Side-chain replacements in a minibinder against a cyanobacterial response regulator

An arginine at the start of a target helix was the most distinctive residue of this site, offering both a positive charge and a long stem for other side chains to lie against. Around it were a nonpolar helix face and a loop containing a glycine, a histidine and a serine. The target was a DNA-binding response regulator from Cyanophyceae, possibly just one domain of it.

Target sequence: MKSNKTQQEFYCRDLRSNQYPFHLSHREQEVLKLLVEGHSNSEMATLLHLSVSTIKTYIRSLMNKFAVEHRIQIAVFAVRHQMVE

Starting binder, 94 residues: PISDEDFKRLYREAVEKVENKGNEKLLGYLFDFLDALKDGDEEEAEEKIKKLAEEAKKLGKDPELVEAILGFKPDPDTPEEETVEFVKLILAAQ

All structures and changes in binding described here came from computer modelling of the interface, and none was measured.

In the starting model, the binder's first helix ran across the target's Gly38 to Ser40 loop and on to Ile72, Ala75 and Val76. Its second helix made mostly polar contacts, including a salt bridge to that arginine, Arg71. Each variant was made from the best design so far, called the reference, and compared with it.

Replacing binder Tyr11 with Phe was predicted to be helpful. The tyrosine had rested against the target's Gly38, Arg71, Ile72 and Ala75, and the phenylalanine kept these contacts except for Arg71. Binder Lys25 also came against target His70. The hydroxyl had made no hydrogen bond to the target, so a plain ring probably suited this largely nonpolar spot better. This variant became the reference.

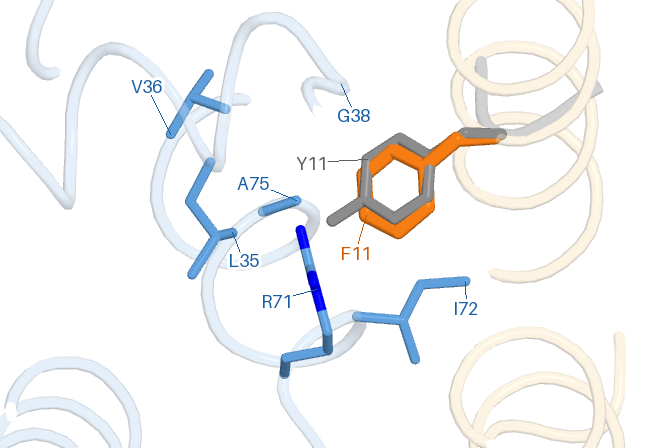
Tyr11 to Phe near the target's Gly38, Arg71, Ile72 and Ala75, with the old side chain gray, the new one orange and target residues blue. Throughout, dashed lines are the polar contacts of just the one model drawn; a bond that most other predictions lack is treated as absent in the text.

Asp35 to Asn was predicted to be harmless, with no real gain, and the reference stayed as it was. The amide kept the aspartate's hydrogen bond to the backbone of target Asn41 but gave up the salt bridge to Arg71. Either that charge pair was worth little, or new contacts elsewhere, such as a hydrogen bond from binder Asp4 to target Ser40, made up for it.

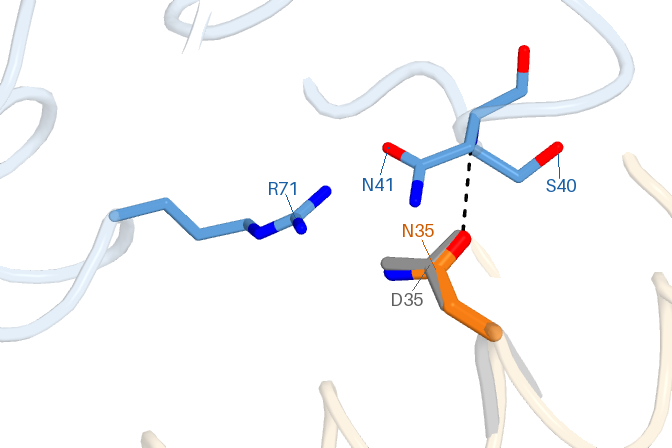
Asp35 to Asn beside the target's Ser40, Asn41 and Arg71.

Asp4 to Met came out as very harmful in the prediction. The aspartate had sat close to the target's Glu43, and methionine kept that contact without the like charge, which might have seemed a gain. However, binder Lys8 lost its salt bridge to Glu43, and binder Asp39 left target Val52. Asp4 may have helped position Lys8 or stabilize the start of its helix, where aspartate is often favorable, though the contacts did not fully explain so large a drop.

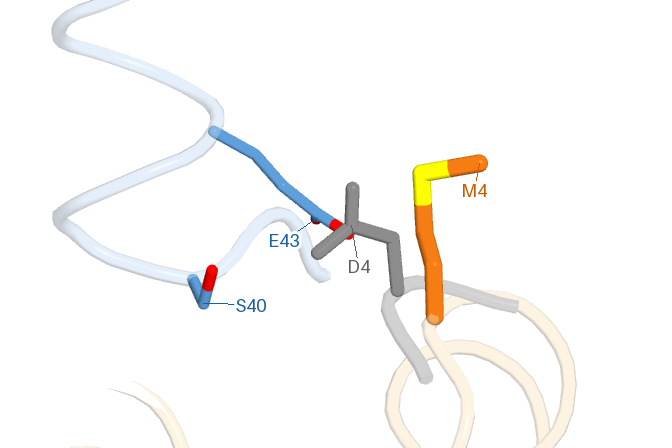
Asp4 to Met near the target's Ser40 and Glu43.

Changing Phe7 to Trp was predicted to be harmful. The larger ring kept the contacts with the target's Gly38, His39 and Ser40 and also reached Arg71. Next door, though, binder Lys8 lost both its contact with His39 and its salt bridge to Glu43. The indole probably took up more room than this loop allowed without disturbing its neighbors.

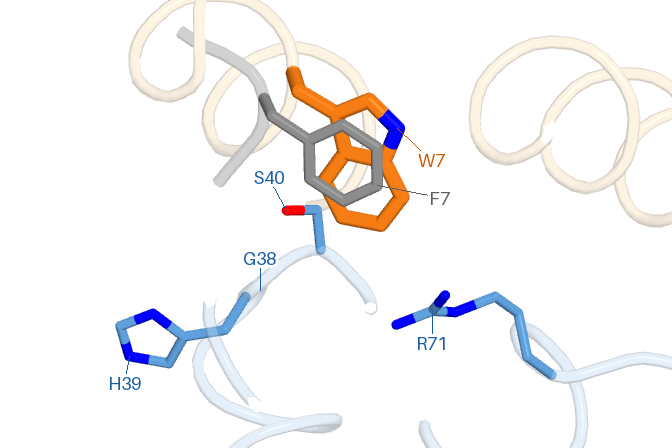
Phe7 to Trp against the target's Gly38, His39, Ser40 and Arg71.

Arg12 to Lys and Lys38 to Tyr, made together, were predicted to be harmful. The arginine had donated a hydrogen bond to the backbone of target Glu37, whereas the lysine only touched that residue. Tyr38 lay against target Ser40 as the lysine before it had, and nearby binder Asp35 lost its hold on target Asn41. The missing backbone hydrogen bonds offered a plausible cause, but the blame could not be divided between the replacements.

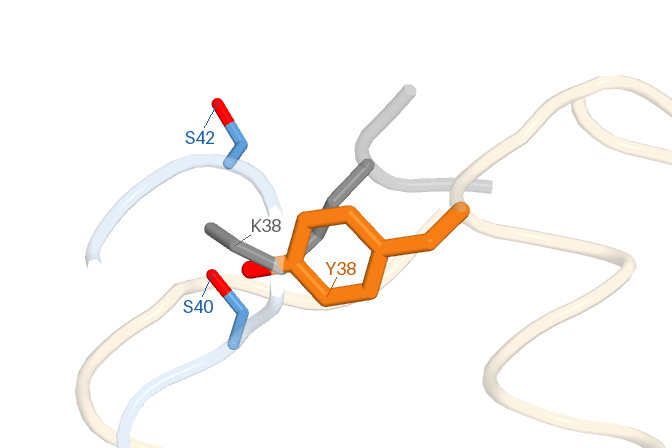
Lys38 to Tyr near the target's Ser40 and Ser42.

For Phe11 to Asp, the prediction was very harmful. The ring had covered the target's Gly38, Ile72 and Ala75, and with aspartate the model could no longer place the binder with any certainty. There were thus no reliable new contacts to read. A short, charged side chain would presumably leave that patch unfilled and be costly to strip of water.

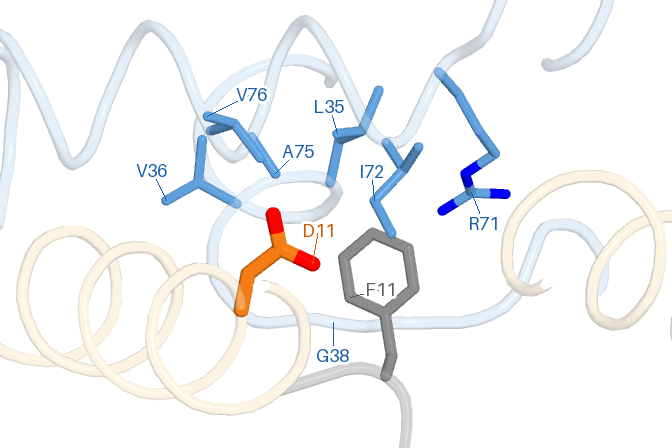
Phe11 to Asp, with the variant laid onto the earlier design's pose, near the target's Gly38, Arg71, Ile72 and Ala75.

The pair Glu24 to Arg and Gly28 to Tyr was predicted to be very harmful. In the reference, Glu24 had formed a hydrogen bond with target Gln73, while Gly28 only grazed His70 and Ile72. The variant had no dependable binding pose. Reversing a charge near the target's Arg80 or forcing a ring into a glycine's space could each have been responsible.

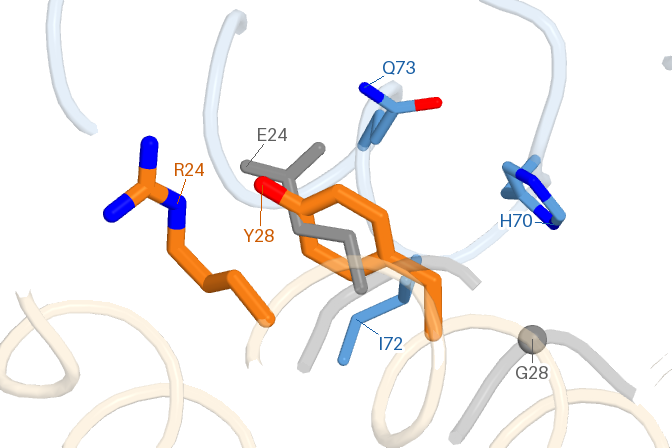
Glu24 to Arg and Gly28 to Tyr near the target's His70, Ile72 and Gln73.

Combining Ile2 with a change to Leu and Lys25 with a change to Glu was predicted to be helpful. Position 2, in a binder loop, had no lasting contact with the target in either form. Lys25 had leaned on target His70, which the glutamate hardly reached. Elsewhere, binder Phe7 and Phe11 both settled against target Arg71 and Asp4 made a hydrogen bond to Ser40, while Asp35 let go of Asn41. The gain may have reflected a better seating of the first helix, but neither replacement could be credited alone. Both were carried into the new reference.

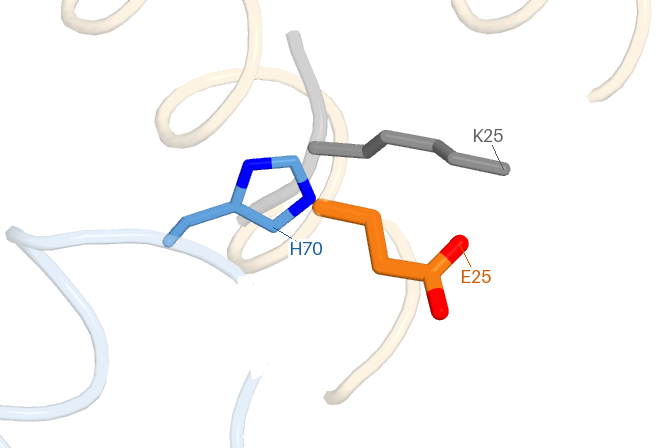
Lys25 to Glu beside the target's His70.

Val15 to Glu with Glu25 to Met was predicted to be harmful. Valine had touched the target's Ile72 and Val76, and the glutamate kept only Ile72. Met25 gained contact with the target's Glu69 and His70, while binder Asp4 and Asp39 lost their hydrogen bonds to Ser40 and Asn41. A carboxylate on the nonpolar helix face was a likely liability, although it was not tested by itself.

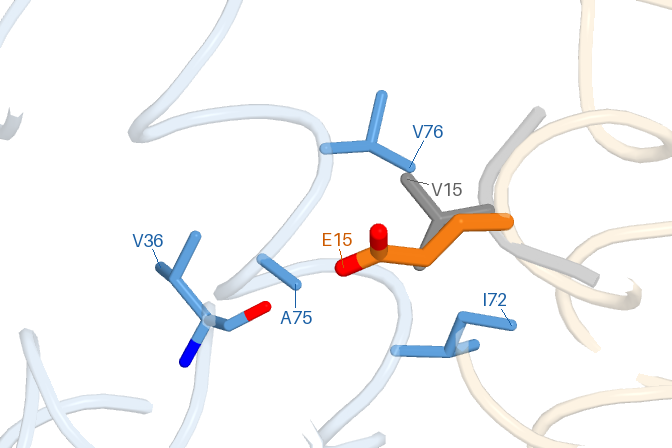
Val15 to Glu near the target's Ile72, Ala75 and Val76.

Tyr29 to Phe proved harmless in the model, though no better, and was not kept. Either ring lay against target His70, which suggested that the ring made the contact and the hydroxyl added little.

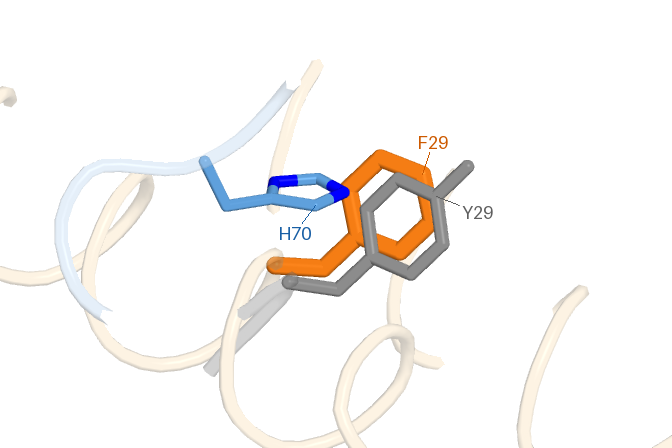
Tyr29 to Phe beside the target's His70.

Swapping Phe11 for Asn was predicted to be very harmful. In this reference the phenylalanine spanned the target's Leu35, Gly38, Arg71, Ile72 and Ala75, of which asparagine reached only Gly38. Since a neutral amide also fared badly, the earlier result with aspartate was probably about lost nonpolar bulk as well as charge.

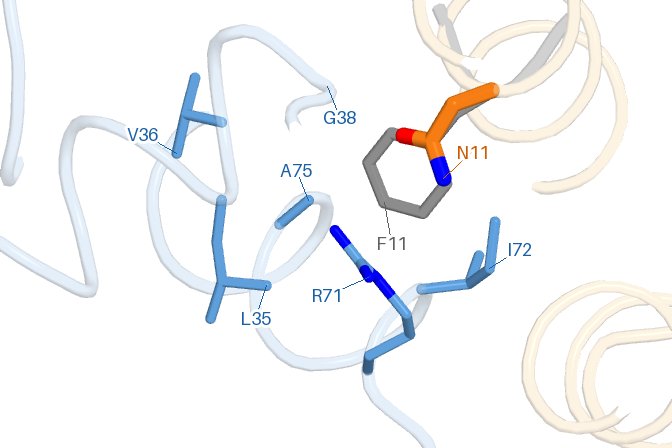
Phe11 to Asn among the target's Leu35, Gly38, Arg71, Ile72 and Ala75.

Phe7 to Asp together with Lys8 to Asn was predicted to be very harmful. Phe7 had covered the target's His39, Ser40 and Arg71, but the aspartate found no consistent partner. Lys8 had lain along Gly38 and His39, with a hydrogen bond to His39 and a salt bridge to Glu43, and asparagine retained just the Gly38 contact. Together the shorter side chains appeared to surrender most of the grip on this loop.

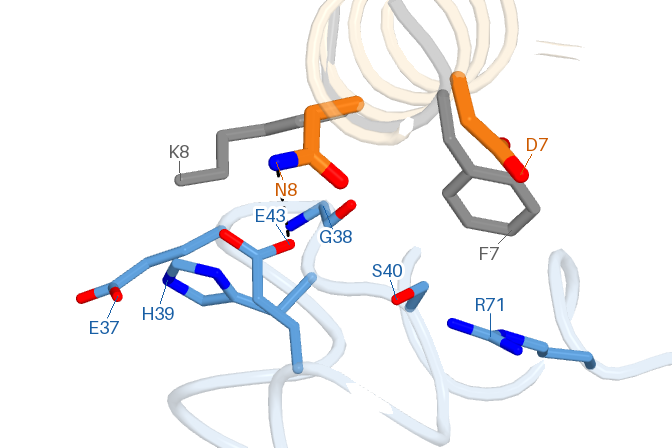
Phe7 to Asp and Lys8 to Asn near the target's Gly38, His39, Ser40, Glu43 and Arg71.

When Gly28 to Tyr was paired with Asp32 to Thr, the result was predicted to be very harmful. The tyrosine did lie against target His70, which glycine had only brushed, but threonine lost the aspartate's hydrogen bond to that histidine. Binder Asp39 also lost its hydrogen bond to target Asn41. Both variants containing Tyr28 had done very poorly, hinting at a lack of room, but each carried another replacement that removed a hydrogen-bonding acid.

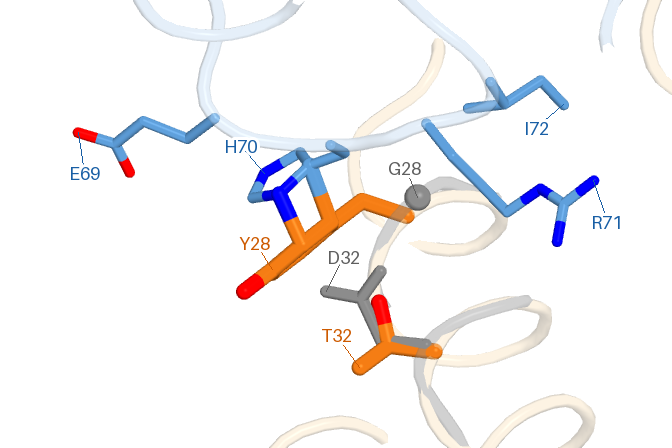
Gly28 to Tyr and Asp32 to Thr near the target's Glu69, His70, Arg71 and Ile72.

Phe11 to Ile was predicted to be harmful. Isoleucine still met the target's Gly38 and Arg71 but fell short of Leu35, Ile72 and Ala75. It cost less than the small polar residues had, so nonpolar character seemed to help, while covering the whole patch apparently took the reach of a ring.

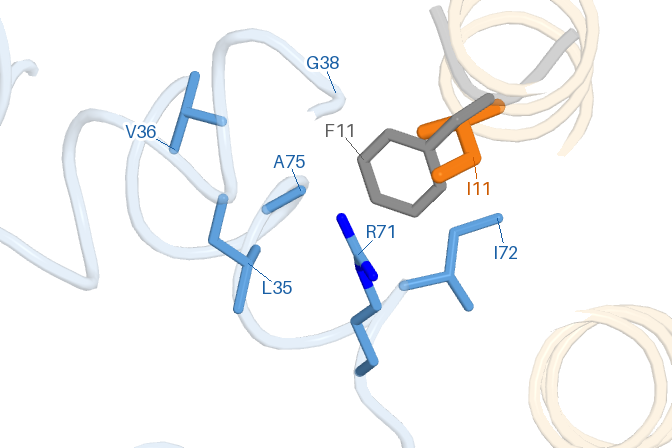
Phe11 to Ile among the target's Leu35, Gly38, Arg71, Ile72 and Ala75.

Glu19 to Leu plus Glu47 to Arg was predicted to be helpful. Neither glutamate had made a persistent target contact, nor did Arg47 in the binder's third helix. Leu19 reached target Val79, extending the nonpolar contact along that helix. Binder Glu24 also gained a salt bridge to target Arg80, and Glu25 a hydrogen bond to His70. The leucine offered the more direct explanation, but an indirect contribution from Arg47 could not be excluded. The reference took on both.

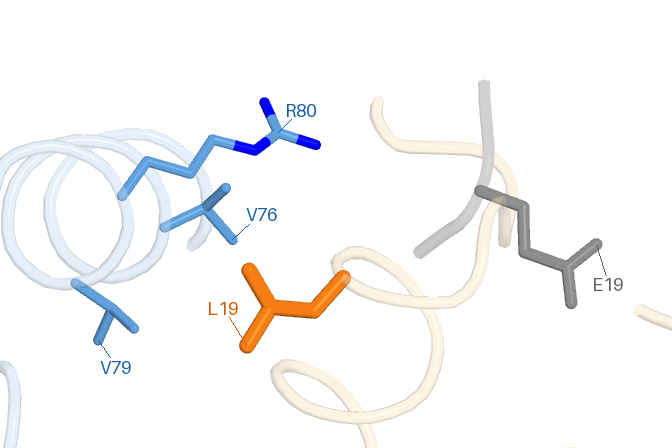
Glu19 to Leu, with the old binder laid onto the new pose, near the target's Val76, Val79 and Arg80.

Val66 to Ile was predicted to be harmless, leaving the reference unchanged. This position in the binder's fourth helix was away from the target with either residue. The hydrogen bond from binder Glu25 to target His70 disappeared without an evident cost.

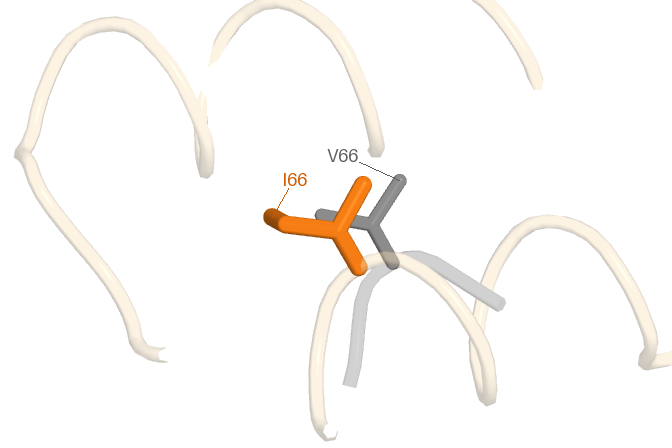
Val66 to Ile, with no target residue close enough to be drawn.

The best design overall therefore carried Ile2 to Leu, Tyr11 to Phe, Glu19 to Leu, Lys25 to Glu and Glu47 to Arg. It was predicted to bind far better than the starting design, and its interface was modelled with confidence.

Final binder: PLSDEDFKRLFREAVEKVLNKGNEELLGYLFDFLDALKDGDEEEAERKIKKLAEEAKKLGKDPELVEAILGFKPDPDTPEEETVEFVKLILAAQ

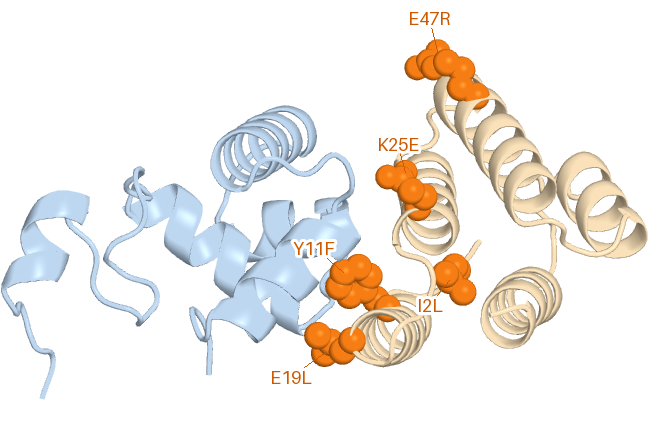
The whole final complex, with the target pale blue, the binder pale orange and the side chains that differ from the start as orange spheres.

The predictions favored a nonpolar stripe along the binder's first helix. Its center was Phe11, on the target's Leu35, Gly38, Arg71, Ile72 and Ala75, where tyrosine and isoleucine did less well and small polar residues far less well. Phe7 suited the neighboring loop better than tryptophan, and the aliphatic Val15, Val18 and Leu19 covered the target's Ile72, Val76 and Val79.

Around that stripe, the favored designs kept Asp4 by target Ser40, Lys8 paired with Glu43, and Arg12 bonded to the Glu37 backbone. The binder's second helix presented acids, with Glu24 at the target's Gln73 and Arg80, Asp32 at His70, and Asp39 at Asn41 and Lys56. Position 29 accepted either ring tried, and position 35 an acid or its amide. The predictions argued against shrinking or charging the nonpolar stripe, against changes that cost Lys8 its salt bridge and, less certainly, against bulk at binder Gly28.